# Minibinder variants against a NadR/Ttd14 AAA domain-containing protein

The target is a NadR/Ttd14 AAA domain-containing protein from Flavobacteriaceae.

Target sequence (possibly a single domain): MNSKRIVITGGPGTGKTVLISSLEENGYHCFHEVIRTMTLDALNGKAVEKQLVNPIDFVDDAKSFNDELMNARLKHFFDGDKIDKDQLFYDRGLPDVIAYMNYFGQSVEKRYTNLCLENRYDDVLILPPWKEIYVQDNERMENFDQACGIHKHLENTYIELGYTPVEVPLGTKENRLQFVIDFINNKGE

Starting binder: MSPDERENAEIFRKMTAAFGQWRREFLAARRAYRKAKTPETRRAYLQTRHLFNAMGQLHVYFRLQAL

Folding the sequences together gives this model.
Amino acid sequence: MNSKRIVITGGPGTGKTVLISSLEENGYHCFHEVIRTMTLDALNGKAVEKQLVNPIDFVDDAKSFNDELMNARLKHFFDGDKIDKDQLFYDRGLPDVIAYMNYFGQSVEKRYTNLCLENRYDDVLILPPWKEIYVQDNERMENFDQACGIHKHLENTYIELGYTPVEVPLGTKENRLQFVIDFINNKGE
Amino acid sequence: MSPDERENAEIFRKMTAAFGQWRREFLAARRAYRKAKTPETRRAYLQTRHLFNAMGQLHVYFRLQAL
Repeated sequence: MNSKRIVITGGPGTGKTVLISSLEENGYHCFHEVIRTMTLDALNGKAVEKQLVNPIDFVDDAKSFNDELMNARLKHFFDGDKIDKDQLFYDRGLPDVIAYMNYFGQSVEKRYTNLCLENRYDDVLILPPWKEIYVQDNERMENFDQACGIHKHLENTYIELGYTPVEVPLGTKENRLQFVIDFINNKGE
Repeated sequence: MSPDERENAEIFRKMTAAFGQWRREFLAARRAYRKAKTPETRRAYLQTRHLFNAMGQLHVYFRLQAL
């Protein structure tokens, strides 16, 4: 199976959820955001059950969380081997773990970098933050600055890992979907 | 607001409520452990501490990655 693995990434307030939904509605296979799945599992009590059966270690909680996040995204990566489609879209990738670790000022162990180098996506599309969403008050401007900082870390992390992130232009839901479709067709044909 | 955005907001509200409960449970277990350092209170303290910290990180990450 020679499916292309395409990461769609971006900070908060970029329209990523809408774009992923649009791709799915148009017949593309999408692996959805793991944070959402982890949250639903936690709210349904599954995370508590999992915790009760596993020994409690005195490991740094940030390290344990990042390991869990990396493992969930690795599962999606390998699940892609089971899908018979020309393109597979991933709502974030393994490098997103490193990008957010860098944003929060956490040290990044070499094992995280090695996992990202060993498990490669074919293309990366990045959605920029929209200033117009944030400019209504001071609290929202602080959120825009945060979104810009996250965007910078996402872009830099993917570049450092050898990718060339392609920016999805600001635009309507339809224009952005068409951009992605055009991107796929130009790359694969 | 799109249907997907409304659903995410609802999940985030539920998460915020659940996080408050886990915080209260952690603080109670910490008080119990500080009063009587037994294997049972230590286990409860560490379990609830882990859950509270993991859920706090998940709460922040939902806002920054899912919303």

Every structure and binding effect described here is predicted by computation, not measured.

## 1. p.Glu7Gly

With p.Glu7Gly in helix 1, the variant is expected to be a weaker binder than its parent, the starting design. Glycine has no side chain to replace the salt bridge from Glu7 to target Arg36, and it may also loosen the helix. The variant cannot be placed reliably on the target, and Glu7 stays.

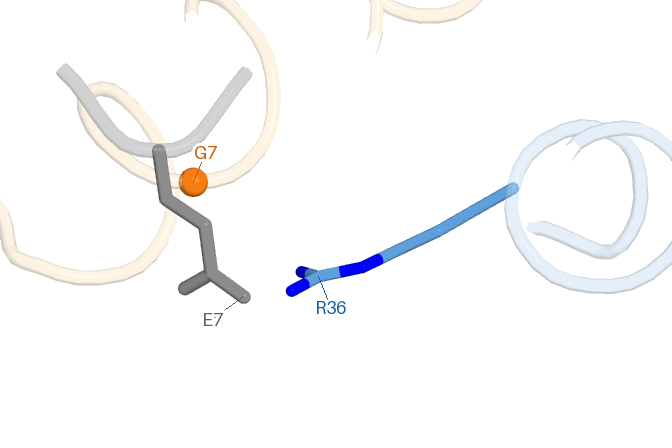
The p.Glu7Gly change beside target Arg36, with the old side chain in gray, the new residue in orange and the target in blue. Here and below, any dashes link polar atoms that lie close in one sampled model; the text counts only contacts that most of the models share.

## 2. p.Gln65Tyr

The helix 2 change p.Gln65Tyr is expected to give a weaker binder and is dropped. Gln65 lies against target Ile35, Arg92 and Tyr100, hydrogen-bonds to Arg73 and makes a backbone hydrogen bond with Arg92. No dependable binding mode emerges with tyrosine, whose ring may be too bulky for this partly polar site.

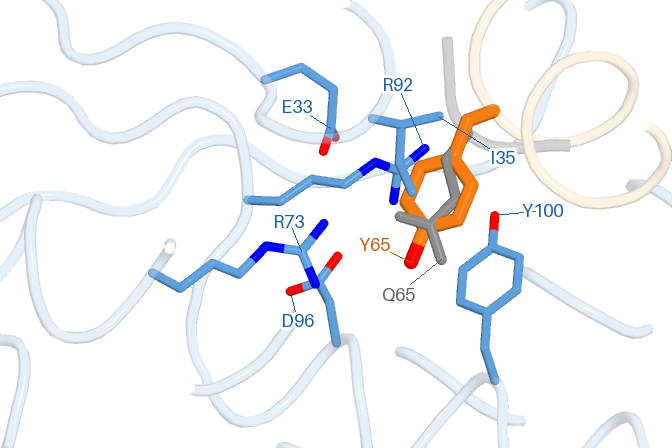
The p.Gln65Tyr change among target Ile35, Arg73, Arg92 and Tyr100.

## 3. p.Met55Phe

A much stronger binder is expected from p.Met55Phe in helix 2, and this variant becomes the parent. Both side chains rest on target Ala42, but a rigid ring may cover that small nonpolar surface better than flexible methionine. Added packing elsewhere may also help: binder Met15 now reaches target Leu43, and binder Leu51 reaches target Ala47.

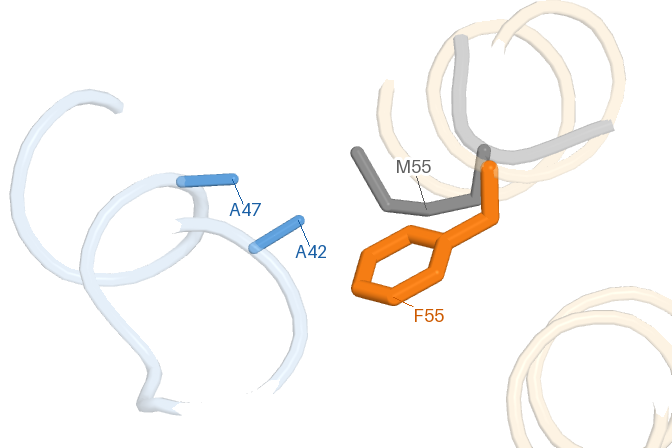
The p.Met55Phe change with target Ala42 and Ala47.

## 4. p.Met15Leu

The p.Met15Leu variant is expected to be a stronger binder and replaces the parent. This helix 1 position keeps its contact with target Thr39 but loses Leu43. Binder Tyr61 gains a hydrogen bond to target Asn66, while binder Lys14 leaves target Leu43 and binder His50 and Asn53 lose contacts with target Asp61. These mixed shifts do not explain the gain.

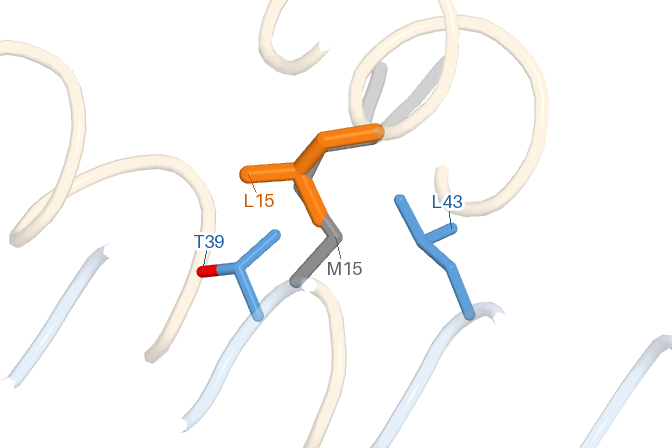
The p.Met15Leu change next to target Thr39 and Leu43.

## 5. p.Leu15Gln and p.Asn53Tyr

Combining p.Leu15Gln in helix 1 with p.Asn53Tyr in helix 2 is expected to make a weaker binder, so neither is kept. Gln15 adds a hydrogen bond to target Thr39, though binder Ile11 loses its packing there. Tyr53 meets target Asp61 and Ala62, whereas asparagine touches Asp60. Binder Tyr61 trades its bond to target Asn66 for contact with Tyr100. A polar group beside Thr39 may be costly, but either change could be responsible.

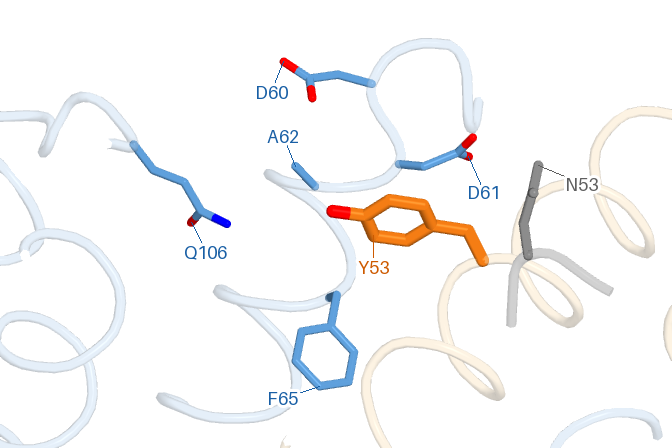
The p.Asn53Tyr change near target Asp60, Asp61 and Ala62.

## 6. p.Glu7Asp

The p.Glu7Asp variant is expected to be a weaker binder, and the parent stands. Both acids form a salt bridge with target Arg36, so the contacts leave the difference unexplained. Glutamate's longer reach or greater preference for helices may matter.

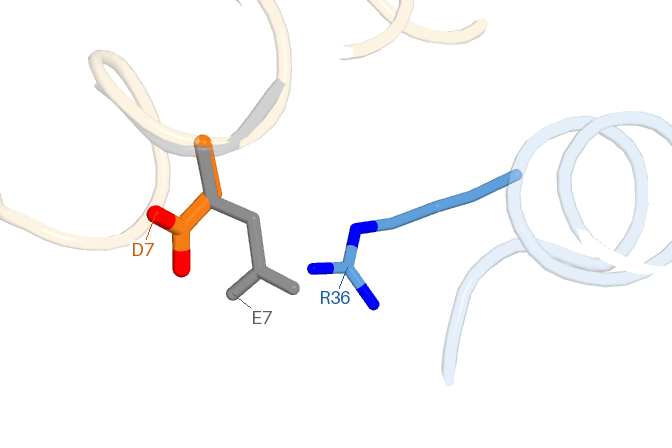
The p.Glu7Asp change beside target Arg36.

## 7. p.Asp4Phe and p.Ala18Thr

A weaker binder is expected when helix 1 carries p.Asp4Phe and p.Ala18Thr, and both are discarded. Phe4 exchanges a hydrogen bond to target Ser21 for packing against Ser21, His32 and Arg36. Thr18 leans on target Leu43, which alanine only grazes. The extra packing may not repay the lost bond, or threonine may strain the helix.

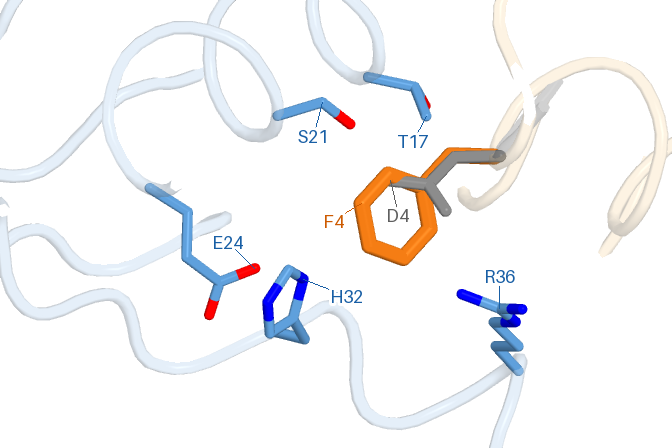
The p.Asp4Phe change with target Ser21, His32 and Arg36.

## 8. p.Ser2Asp and p.Ile11Phe

Together, p.Ser2Asp in the N-terminal loop and p.Ile11Phe in helix 1 are expected to give a much weaker binder, and neither carries forward. In the parent, Ser2 just brushes target Val18, while Ile11 nestles against target Arg36, Thr39 and Leu40. Crowding by the larger ring is plausible, but the modelled complex is unreliable and neither change is tested alone.

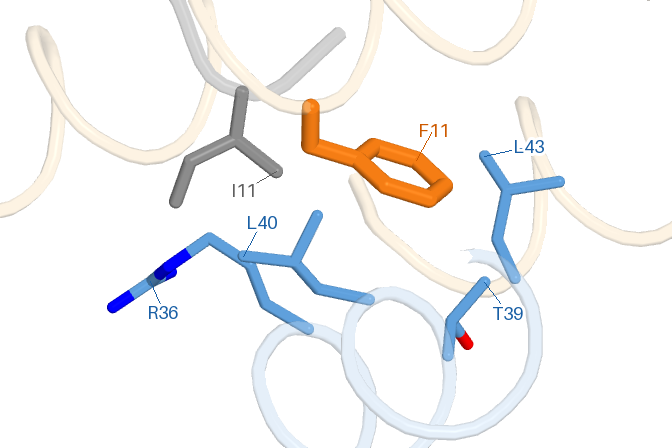
The p.Ile11Phe change among target Arg36, Thr39, Leu40 and Leu43.

## 9. p.Phe62Tyr

With p.Phe62Tyr in helix 2, the design is expected to be a much weaker binder, so Phe62 stays. Phenylalanine contacts target Ile35, Arg36 and Thr39, whereas tyrosine retains only Thr39. The binder shifts, gaining some packing elsewhere but pulling its Asp4 off target Ser21 and its Glu5 off target Thr17 and Val18. The site probably cannot accommodate the added hydroxyl.

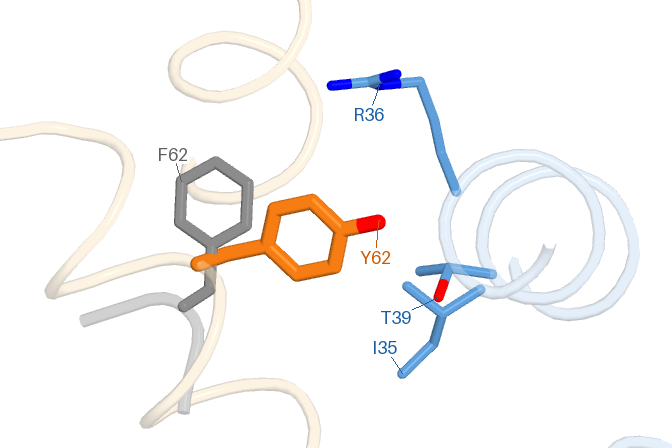
The p.Phe62Tyr change near target Ile35, Arg36 and Thr39, with the parent overlaid on the new pose.

## 10. p.Asn8Ser and p.Arg63Lys

Pairing p.Asn8Ser in helix 1 with p.Arg63Lys in helix 2 is expected to yield a weaker binder, leaving the parent in place. Hydrogen bonds from Asn8 to target Arg36 and from Arg63 to target Gln146 disappear. Ser8 scarcely reaches Arg36, and Lys63 only skims target Pro12. The shorter side chains probably lack the reach, though their separate costs are unknown.

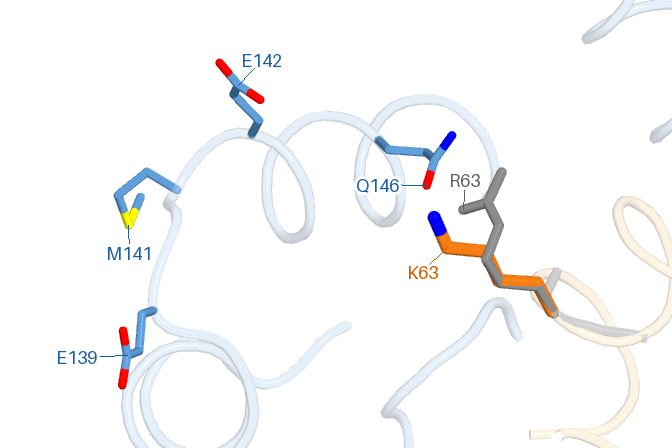
The p.Arg63Lys change near target Glu139, Met141, Glu142 and Gln146.

## 11. p.Gln57Asp

A much weaker binder is expected from p.Gln57Asp in helix 2, and the change is rejected. Gln57 sits against target Asp61 and Phe65. The variant has no trustworthy placement, but an acid here would probably be repelled by target Asp60 and Asp61.

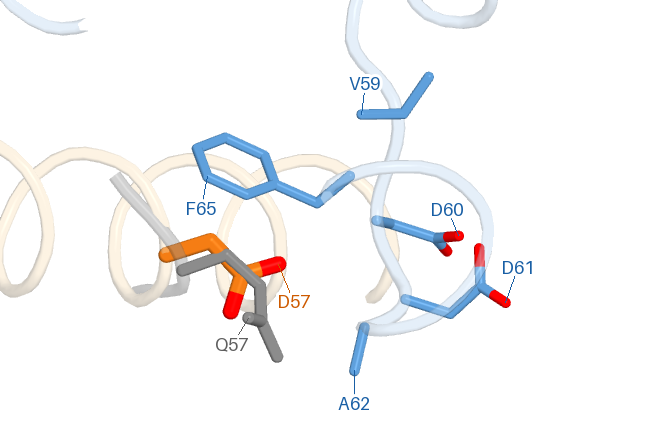
The p.Gln57Asp variant overlaid on the parent's pose, near target Asp60, Asp61 and Phe65.

## 12. p.Gln57Phe and p.Ala66Val

The variant with p.Gln57Phe and p.Ala66Val, both in helix 2, is expected to be a stronger binder and becomes the parent. Phe57 keeps the contacts with target Asp61 and Phe65 and adds Ala62. Ala66 hardly meets target Thr17 and Glu33, while Val66 settles against Glu33 and Ile35. The backbones of binder Leu67 and target Gly13 also form a hydrogen bond. Fuller nonpolar packing at either changed position could account for the gain.

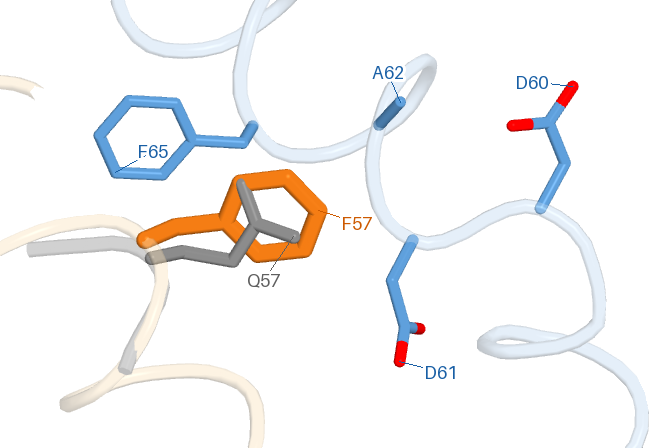
The p.Gln57Phe change with target Asp61, Ala62 and Phe65.

## 13. p.Asn53His

The p.Asn53His variant is expected to bind about as well as the parent, which is retained. Histidine, like asparagine, touches target Asp61 and hydrogen-bonds to it, suggesting that either polar side chain can fill this role.

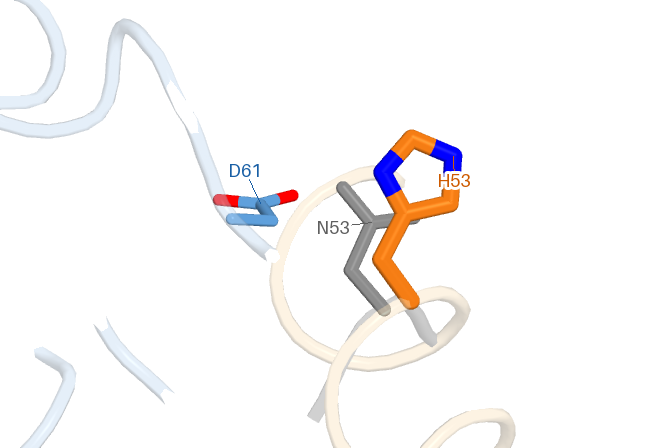
The p.Asn53His change beside target Asp61.

## 14. p.Ala54Tyr and p.Tyr61His

Introducing p.Ala54Tyr and p.Tyr61His into helix 2 is expected to produce a stronger binder, and both carry forward. Ala54 has no consistent partner, but Tyr54 spans target Ala47, Phe65 and Glu68 and hydrogen-bonds to Glu68. His61 keeps contact with target Ile35, Phe65 and Phe104, giving up Leu69 and the bond to Asn66. Binder His50 also bonds to target Asp61, and binder Leu51 meets target Gln51. The new contacts may outweigh the losses, but neither change can be credited separately.

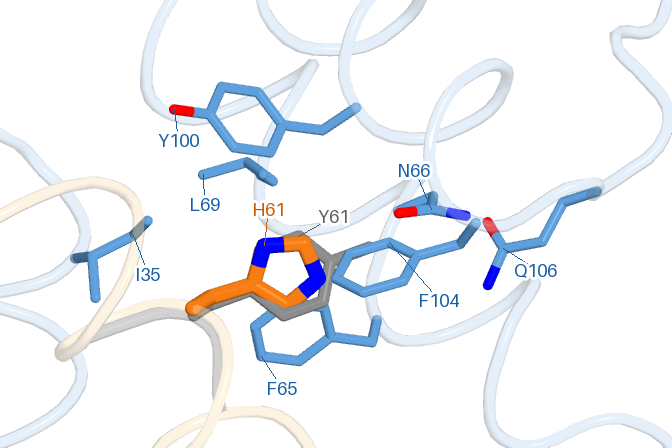
The p.Tyr61His change among target Ile35, Phe65, Asn66, Leu69 and Phe104.

## 15. p.Ile11Val

Binding is expected to be essentially unchanged by p.Ile11Val, and Ile11 stays. The smaller valine keeps target Leu40 but loses Arg36 and Thr39. A new contact between binder Leu46 and target Ile56 may compensate.

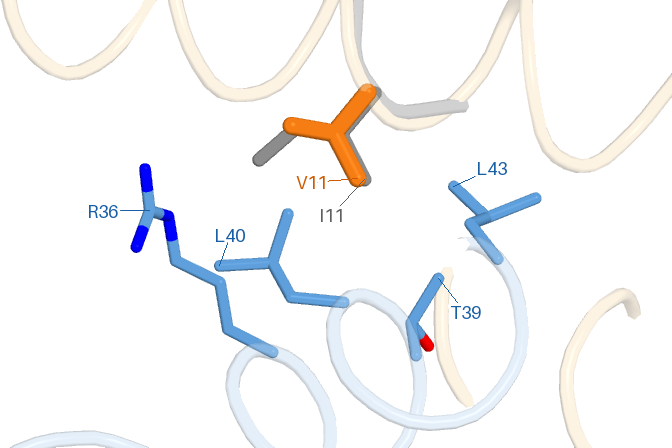
The p.Ile11Val change with target Arg36, Thr39 and Leu40.

## 16. p.Arg49Glu

With p.Arg49Glu in helix 2, the variant is expected to be a comparable binder, and the parent remains. Arg49 only grazes target Asp61 and Glu49 has no lasting contact, although binder His50 gains a hydrogen bond to the backbone of target Ile56. The position seems too peripheral for its charge to matter much.

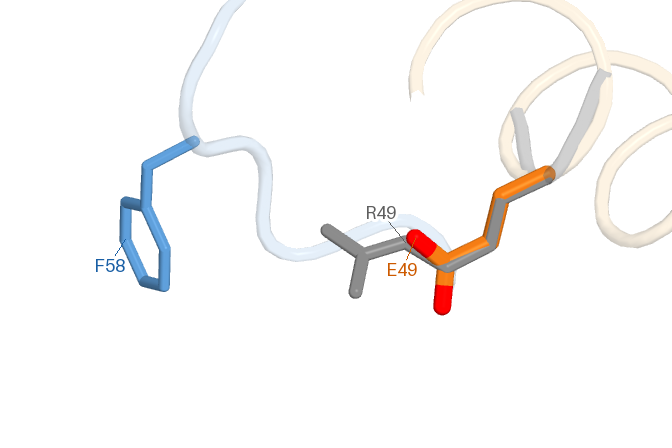
The p.Arg49Glu change with target Phe58.

## Final design

The best design is variant 14, which carries p.Met15Leu, p.Ala54Tyr, p.Met55Phe, p.Gln57Phe, p.Tyr61His and p.Ala66Val. It is expected to be a much stronger binder than the starting design, and its interface is modelled with confidence.

Final binder: MSPDERENAEIFRKLTAAFGQWRREFLAARRAYRKAKTPETRRAYLQTRHLFNYFGFLHVHFRLQVL

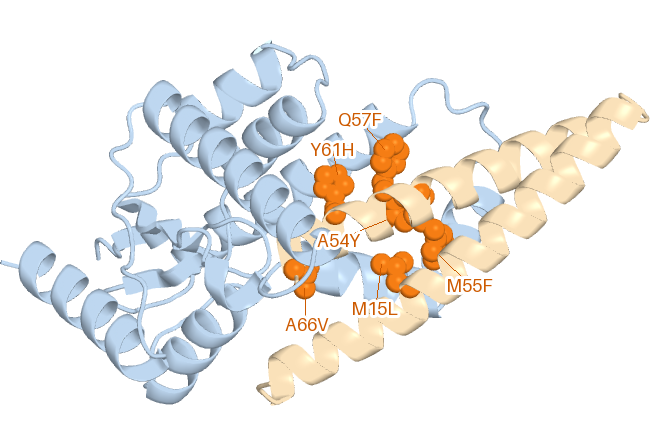
The final complex, with the target in pale blue, the binder in pale orange and the side chains that differ from the start as orange spheres.

## What the target wants

Along helix 2, the predictions favor aromatic and nonpolar side chains: Phe55 on target Ala42, Phe62 on target Ile35, Arg36 and Thr39, and Tyr54 and Phe57 around target Phe65. Binder His61 and Val66 both meet target Ile35. Support for the changes at 54, 57, 61 and 66 comes only from pairs. Binder Leu58, Val60 and Leu64 add packing but are never varied.

On helix 1, the predictions favor leucine at 15 against target Thr39, and isoleucine or valine at 11 against target Leu40. They also favor keeping the polar links: Glu7 and Asn8 to target Arg36, Asp4 to target Ser21 and, on helix 2, Arg63 to target Gln146, Gln65 to target Arg73, and asparagine or histidine at 53 to target Asp61.

The predictions argue most strongly against aspartate at binder position 57 and tyrosine at 62, and also against shortening Glu7 or placing tyrosine at 65. Phenylalanine at 4 or 11 and glutamine at 15 are suspect, although each appears only alongside another change.